Student: The target is a DUF3861 family protein from Gammaproteobacteria.

Its sequence is: MAKHNQYRVIVEQISDDNQAIKALSFEYEDREDLFKTIEAIGDHSEIDKGQAPRLTLALRLLGPMMMAERKHELFKDFIPHFKTFMQNLKSKVKSAKPAS

The starting antibody Fv is: VH: EVQLVESGGGLVQPGGSLRLSCAASGFDFINYNMNWVRQAPGKGLEWVGEIKTELHSYTTHYAESVKGRFTISRDDSKNSLYLQMNSLKTEDTAVYYCARNYLKLWENGKPQKNTDPWGQGTTVTVSS VL: DIVMTQTPLSLSVTPGQPASISCKSSQSLLFGDDFTFLNWVLQKPGQSPQRLIYEASIRDSGVPDRFSGSGSGTDFTLKISRVEAEDVGVYYCMQSLKRLTFGQGTKLEIK

This is the structural model for those sequences.
Amino acid sequence: MAKHNQYRVIVEQISDDNQAIKALSFEYEDREDLFKTIEAIGDHSEIDKGQAPRLTLALRLLGPMMMAERKHELFKDFIPHFKTFMQNLKSKVKSAKPAS
Amino acid sequence: EVQLVESGGGLVQPGGSLRLSCAASGFDFINYNMNWVRQAPGKGLEWVGEIKTELHSYTTHYAESVKGRFTISRDDSKNSLYLQMNSLKTEDTAVYYCARNYLKLWENGKPQKNTDPWGQGTTVTVSS
Amino acid sequence: DIVMTQTPLSLSVTPGQPASISCKSSQSLLFGDDFTFLNWVLQKPGQSPQRLIYEASIRDSGVPDRFSGSGSGTDFTLKISRVEAEDVGVYYCMQSLKRLTFGQGTKLEIK
Repeated sequence: MAKHNQYRVIVEQISDDNQAIKALSFEYEDREDLFKTIEAIGDHSEIDKGQAPRLTLALRLLGPMMMAERKHELFKDFIPHFKTFMQNLKSKVKSAKPAS
Repeated sequence: EVQLVESGGGLVQPGGSLRLSCAASGFDFINYNMNWVRQAPGKGLEWVGEIKTELHSYTTHYAESVKGRFTISRDDSKNSLYLQMNSLKTEDTAVYYCARNYLKLWENGKPQKNTDPWGQGTTVTVSS
Repeated sequence: DIVMTQTPLSLSVTPGQPASISCKSSQSLLFGDDFTFLNWVLQKPGQSPQRLIYEASIRDSGVPDRFSGSGSGTDFTLKISRVEAEDVGVYYCMQSLKRLTFGQGTKLEIK
């Protein structure tokens, strides 16, 4: 059963007074639960926990977008390396979890 | 079309209260910090206060001359900004404007039009 | 808080002649590598303020090309190359880098 989660991403450039001066927003769909994935990577990847949101969001945005544009010259040669990185990351997370 | 429409002005005695409203349309109100600005008769423009967005916890700031007497709030579901004025003084007599803050905004890859969102103003007269 | 100082506060100009208004800020209005948080606003008699120039030098839609803004950092200038009768009113500079502050205004009159 294909369930698609809806997410909204907002990025603000802020001034010294924490005032938003530039912003972008966009929405995207993902079958993955972003927040559970952030937790798993933060807890089990050995990557600094504070960096897990940045890394996880970047991967979930980049991966599906590259696969949709897989014939593009920038992505064609990179995709095998991205897949290897994802396999290694998944393996680290899986091997660090307790049984179950 | 971007519009800001102020209302709720009137004549009130010193020490009285009044609530101003600002209806916003034609832009994504929830993304903008909002301000109240006033202009006393024959005088220049004076900042009254601001309210930030939900992302910034609706934080408010006020000019020293109105602190403790005025309260700014917003209702994002109604695209509306409010100014509650209590303990009014004769020096609060002015035309009151709502104004949005400057923001360069891109939504879904599309830059939003950069327009001037000044409202028409509503007049508050504090007199015995 | 950023103090905005305008000069002159009053300007009487013969139609067809140039006019120039100066605005100085107490702090730099440049943020990042290309943003200047200075606006020029005109309030015509009996009207609400309207923006003429944003980001120090960009004319708003519908503003005649006889209006030009220049400057960066703390020193800014609004120029009108040939003043017309419809240009009368009070000109304000304002900044939005921090809490909004305004210059005192420059009243433009035709003599």

Tutor: Every structure and binding outcome discussed here comes from a prediction model rather than from measurement.

Student: With residues numbered sequentially along each chain, the first round is heavy-chain K104T. What happens?

Tutor: It is predicted to impair binding, so the starting design remains the parent. This CDR-H3 position trades a long, positive side chain for a short, branched one. Neither version settles reliably on the target, so contacts cannot tell us why.

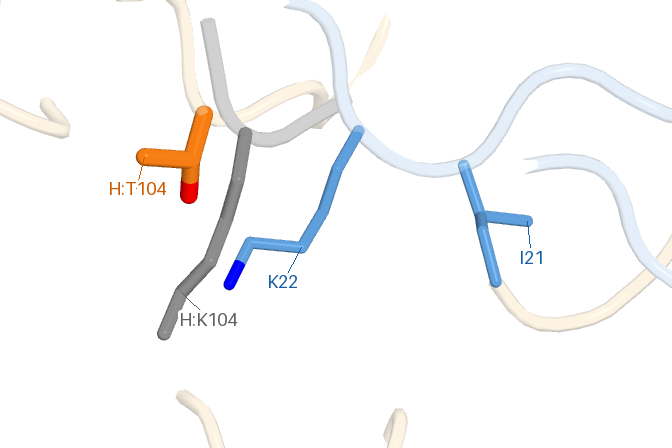
Heavy-chain K104T, with the old side chain in gray, the new one in orange, and target I21 and K22 in blue. These views use one predicted model apiece and draw its polar contacts as dashes; the description keeps to bonds found in a majority of the models.

Student: What about heavy-chain N101S together with light-chain K98R?

Tutor: The calculation is indifferent, and the parent stays. Both changes are conservative, keeping a small polar residue in CDR-H3 and a positive one in CDR-L3. The antibody's placement is still uncertain.

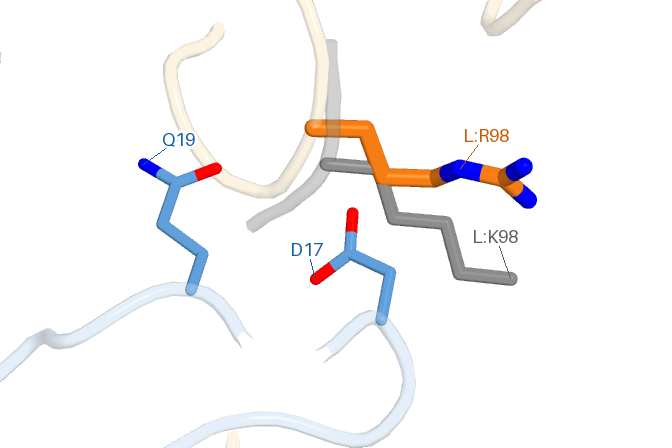
Light-chain K98R, shown with target D17 and Q19.

Student: How does heavy-chain H56V fare?

Tutor: It is disfavored by the calculation and dropped. Valine removes a ring capable of hydrogen bonding from CDR-H2, but without a dependable pose I cannot identify a lost partner.

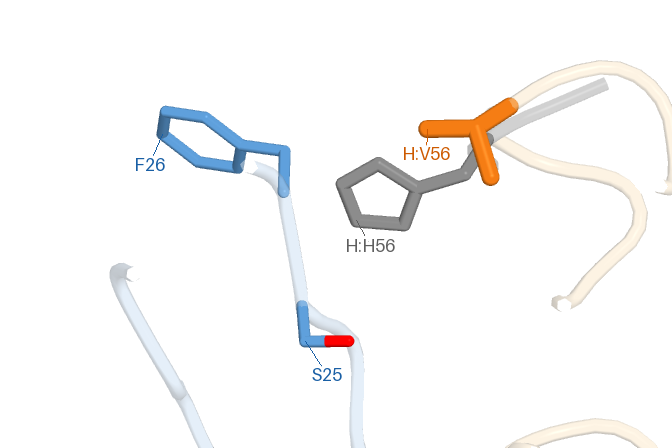
Heavy-chain H56V with target S25 and F26, the old binder overlaid on the new pose.

Student: And heavy-chain N108M with light-chain L97H?

Tutor: That pair is expected to hurt, so neither is kept. CDR-H3 loses a polar amide while CDR-L3 loses a hydrophobic side chain. The complex remains too uncertain to interpret, and either change could be responsible.

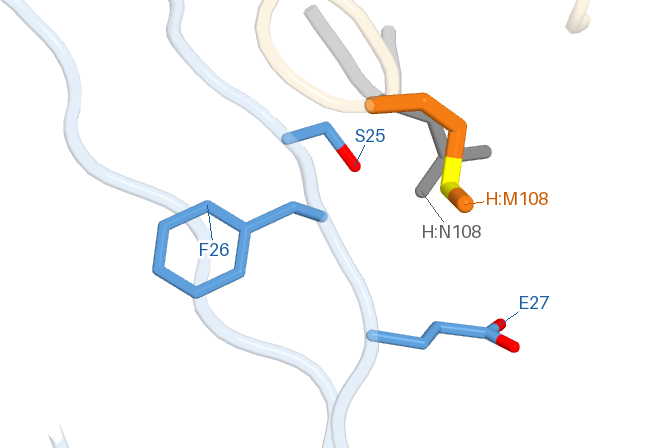
Heavy-chain N108M, shown with target S25, F26 and E27.

Student: What comes of combining heavy-chain H56Y and E107T?

Tutor: Predicted binding is about the same, and we stay with the starting design. A larger ring in CDR-H2 and the removal of a negative charge from CDR-H3 still leave the binding arrangement unresolved.

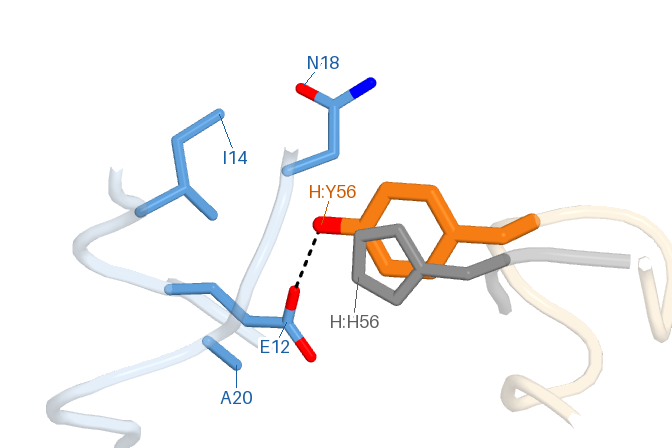
Heavy-chain H56Y, shown with target E12, I14, N18 and A20.

Student: Next is light-chain F35D. What does it do?

Tutor: It is predicted to improve binding, and this variant becomes the parent. With phenylalanine at this CDR-L1 position, there is no trustworthy pose. With aspartate there is one, in which the new side chain rests against target K22 and forms a salt bridge with it. A carboxylate complements the lysine's positive charge, and that pairing plausibly helps locate the antibody on this target strand.

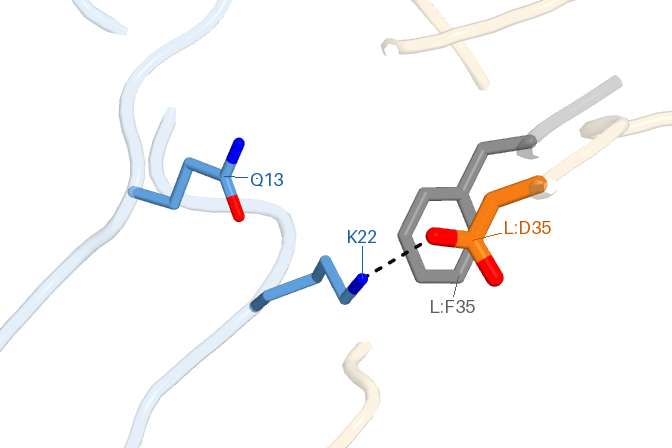
Light-chain F35D, shown with target Q13 and K22.

Student: On that parent, how does heavy-chain N31F do?

Tutor: The calculation favors it, and it is carried forward. The CDR-H1 asparagine has no consistent contact with the target, whereas phenylalanine lies against the target's strand residues I10 and S25. Elsewhere, heavy-chain L103 gains packing against target A20 and A23, and a backbone hydrogen bond links light-chain S96 to target Q19. The ring probably covers hydrophobic surface that asparagine leaves unused, and may help the other loops settle.

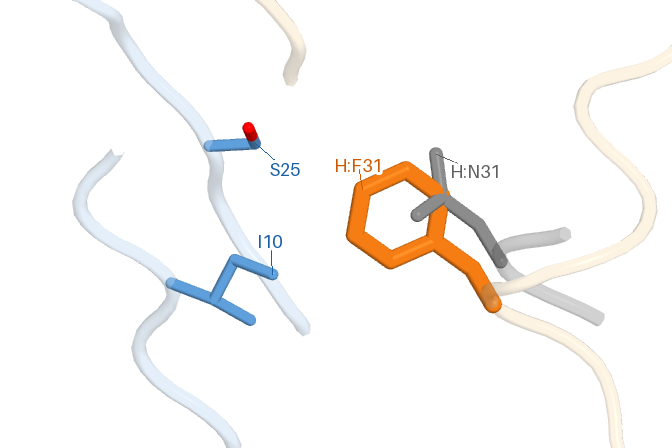
Heavy-chain N31F, shown with target I10 and S25.

Student: The light chain has its own F31. What happens with light-chain F31V?

Tutor: Little changes in predicted binding, so the parent stands. This CDR-L1 phenylalanine spreads across target Q13, I14, S15 and I21, while valine reaches only I21. The bond from light-chain S96 to target Q19 also disappears. Apparently the ring's wider footprint is dispensable here.

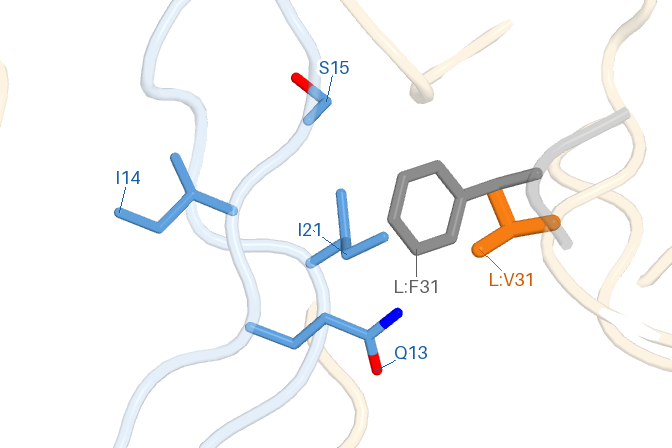
Light-chain F31V, shown with target Q13, I14, S15 and I21.

Student: And a polar residue there, light-chain F31N?

Tutor: It too is expected to make little difference and is not kept. Asparagine, like valine, retains only the contact with target I21. Since both are tolerated, the position seems to require neither an aromatic ring nor a strongly hydrophobic side chain.

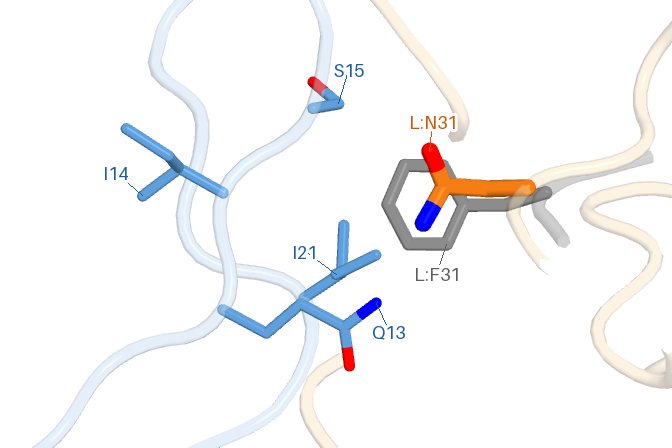
Light-chain F31N, shown with target Q13, I14, S15 and I21.

Student: What does the round with heavy-chain K52H show?

Tutor: The calculation has no clear preference, so lysine stays. From CDR-H2 it only grazes the target loop at D17, N18 and Q19, and histidine makes no lasting contact. In this parent there may be little to lose.

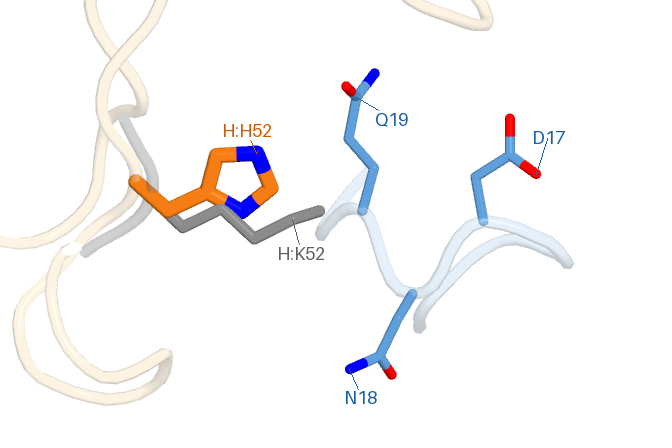
Heavy-chain K52H, shown with target D17, N18 and Q19.

Student: How about heavy-chain L105W?

Tutor: This change is expected to hurt, and leucine is retained. Leucine in CDR-H3 sits against target A23. Tryptophan extends over A23, L24 and S25 and hydrogen bonds to S25, while light-chain D35 gains packing on target K22. However, heavy-chain F31 loses target S25, light-chain S96 loses its bond to target Q19, and heavy-chain K104 moves away from the like charge of target K22. My inference is that the bulky ring makes its contacts at the expense of the surrounding fit.

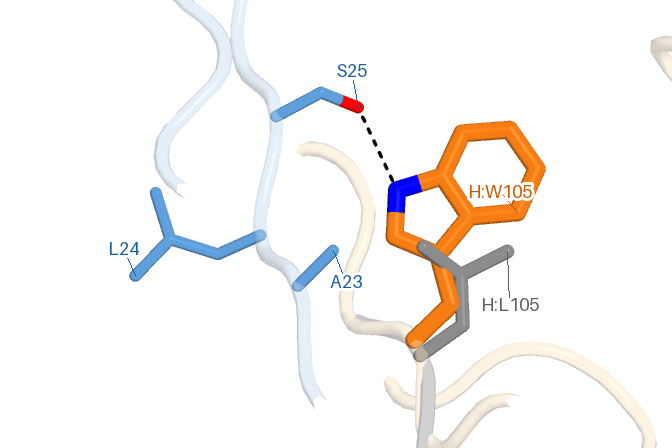
Heavy-chain L105W, shown with target A23, L24 and S25.

Student: Further along that loop, what about heavy-chain N108Y?

Tutor: The calculation disfavors it, so the parent is unchanged. Asparagine makes a backbone-to-backbone hydrogen bond with target S25. Tyrosine preserves that, adds packing against target F26 and E27, and hydrogen bonds to E27. These gains do not explain the outcome, which is a caution against judging a design by added contacts.

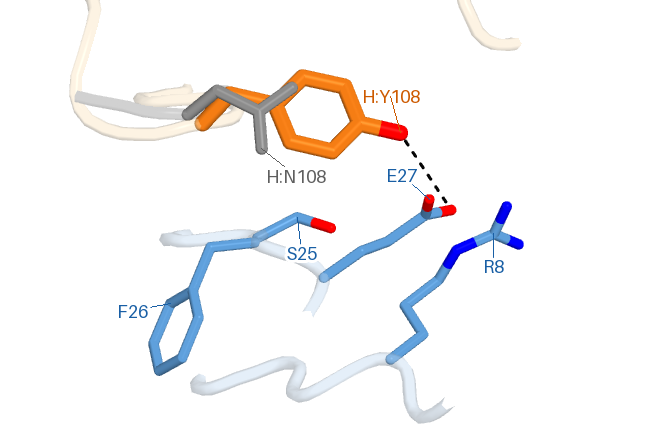
Heavy-chain N108Y, shown with target R8, S25, F26 and E27.

Student: What is the result for heavy-chain N101H?

Tutor: It is predicted to be roughly neutral and is not adopted. Asparagine just brushes target Q19, and histidine packs against it more fully, but light-chain S96 loses its bond to that same glutamine. The gain and loss may offset each other.

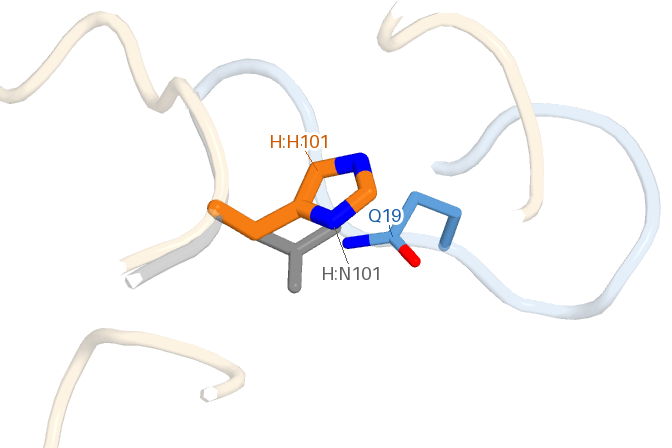
Heavy-chain N101H, shown with target Q19.

Student: Now heavy-chain E107I comes with light-chain F37I. How do they fare?

Tutor: Together they are expected to help, and both enter the parent. Their own contacts hardly alter: heavy-chain 107 skims target S25 either way, and light-chain 37, in CDR-L1, stays against target I21. The differences lie elsewhere. Heavy-chain K52 gains a hydrogen bond to target Q19 and light-chain L97 packs against target S15, while light-chain S96 gives up its bond to Q19.

Isoleucine may suit an extended CDR-H3 backbone better than glutamate, or a smaller residue against target I21 may let the neighboring target loop sit differently. Neither change appears alone, so the credit belongs to the pair.

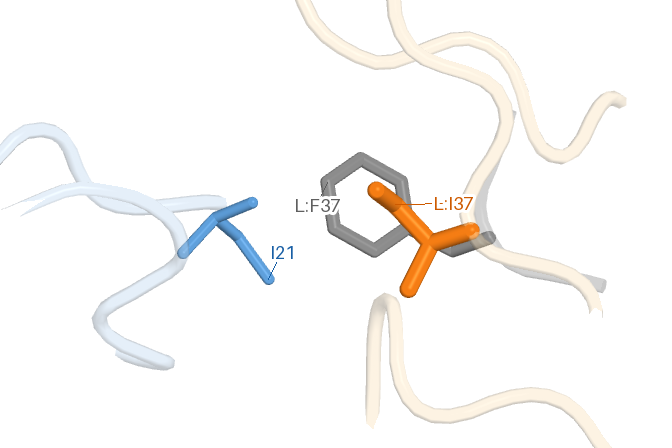
Light-chain F37I, shown with target I21.

Student: With those in place, what does heavy-chain N101R do?

Tutor: Predicted binding stays about level, and asparagine remains. In this parent it already hydrogen bonds to target Q19. Arginine does so too and adds packing. Heavy-chain E50 gains a bond to that glutamine, while heavy-chain K52 and light-chain K98 lose theirs. This looks like a polar network exchanging partners without net benefit.

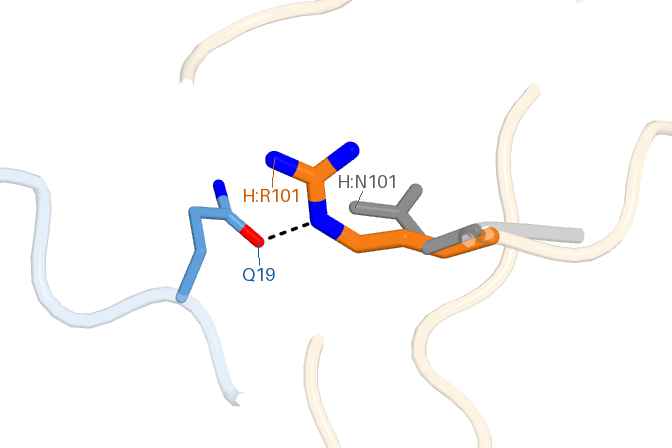
Heavy-chain N101R, shown with target Q19.

Student: What happens with heavy-chain L105G?

Tutor: It is predicted to impair binding severely and is discarded. Glycine scarcely reaches target A23, where leucine packs. Heavy-chain W106 loses its packing on target K22, heavy-chain N108 loses its bond to the backbone of target E27, and heavy-chain K104 no longer lies near target K22. Instead, heavy-chain I107 meets target A23 and heavy-chain G109 pairs its backbone with target S25.

That pattern suggests CDR-H3 slips along the target strand, perhaps because glycine removes a hydrophobic anchor and loosens the backbone. Since tryptophan is also disfavored, leucine's intermediate size seems to suit the site.

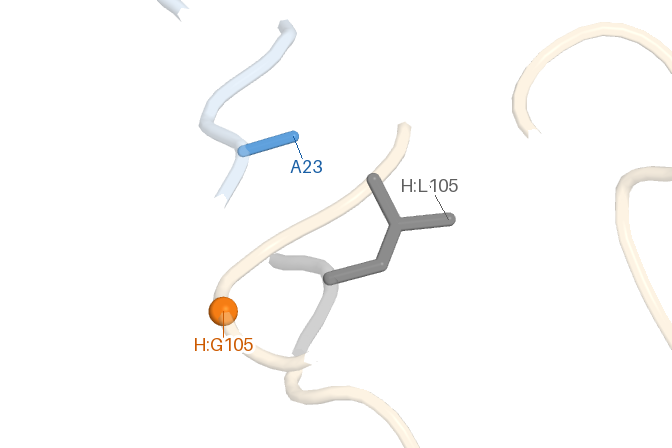
Heavy-chain L105G, shown with target A23.

Student: And heavy-chain N108H combined with light-chain F31I?

Tutor: The combination is disfavored by the calculation, so the parent holds. Histidine keeps the backbone pairing with target S25 and the contact with F26, but packs against target E27 instead of hydrogen bonding to its backbone. The light-chain isoleucine retains target S15 and I21 while losing Q13 and I14. Heavy-chain N101 also loses its bond to target Q19. Earlier rounds make heavy-chain 108 the likelier cause, though this one cannot separate the changes.

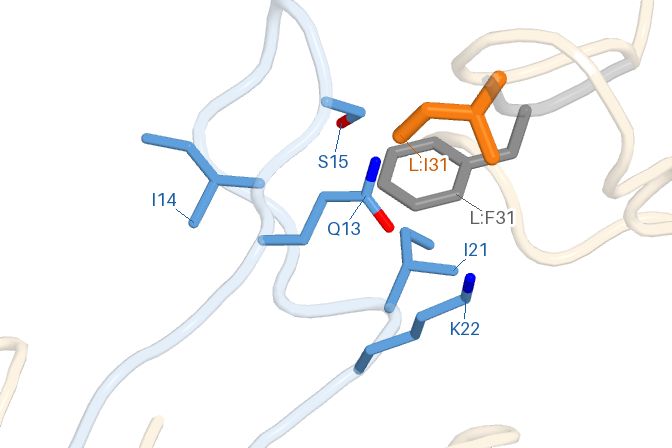
Light-chain F31I, shown with target Q13, I14, S15, I21 and K22.

Student: What about light-chain D34Y and S96N together?

Tutor: They are expected neither to help nor to hurt appreciably, and are left out. Light-chain 34 has no stable target contact as either residue. In CDR-L3, serine lightly touches target Q19 and I21, while the asparagine variant makes a backbone hydrogen bond to Q19. Heavy-chain N33 and K52 lose their bonds to that glutamine, so this may be another even exchange.

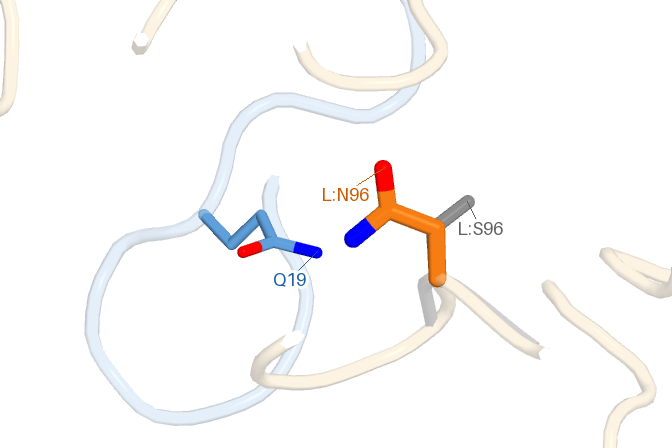
Light-chain S96N, shown with target Q19.

Student: Which design comes out best overall?

Tutor: The one carrying heavy-chain N31F and E107I with light-chain F35D and F37I. The calculation favors it over the start by a large margin, although confidence in its modelled interface is only moderate.

Its sequence is: VH: EVQLVESGGGLVQPGGSLRLSCAASGFDFIFYNMNWVRQAPGKGLEWVGEIKTELHSYTTHYAESVKGRFTISRDDSKNSLYLQMNSLKTEDTAVYYCARNYLKLWINGKPQKNTDPWGQGTTVTVSS VL: DIVMTQTPLSLSVTPGQPASISCKSSQSLLFGDDDTILNWVLQKPGQSPQRLIYEASIRDSGVPDRFSGSGSGTDFTLKISRVEAEDVGVYYCMQSLKRLTFGQGTKLEIK

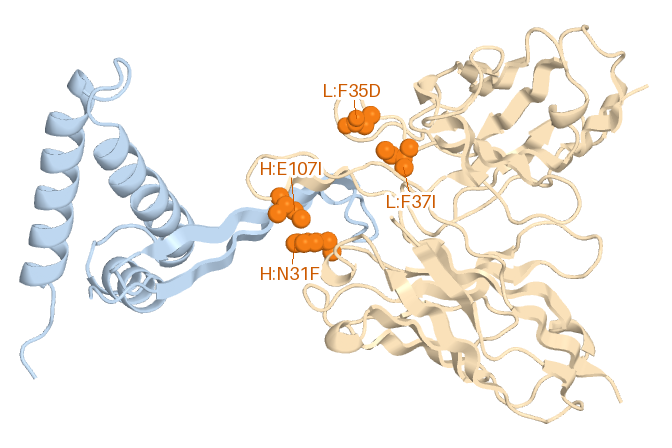
The whole final complex, with the target in pale blue, the binder in pale orange, and side chains that differ from the start as orange spheres.

Student: So what does this target want from a binder?

Tutor: The predictions favor a CDR-H3 that runs alongside the target strand from I21 to E27. Backbone hydrogen bonds join heavy-chain K104 to target I21 and A23, heavy-chain W106 to target A23 and S25, and heavy-chain N108 to target S25. Within that stretch, they favor a medium-sized hydrophobic residue, leucine, at heavy-chain 105 and the compact asparagine at 108.

Around it, they favor a negative charge at light-chain 35 facing target K22 and an aromatic ring at heavy-chain 31 against target I10 and S25. Isoleucines at heavy-chain 107 and light-chain 37 are favored as a pair. The target loop meets polar partners: heavy-chain N33, K52 and N101 hydrogen bond to target Q19, and light-chain K98 forms a salt bridge with target D16. Rearranging the bonds around Q19 brings no predicted gain, and light-chain 31 tolerates smaller residues.

Above all, the predictions argue against glycine at heavy-chain 105. They also disfavor tryptophan there, tyrosine at heavy-chain 108 and, in the starting design, threonine at heavy-chain 104 and valine at heavy-chain 56, whose histidine hydrogen bonds to target E12 in the final model. Along the paired strand, they favor preserving the fit over adding bulk for extra contacts.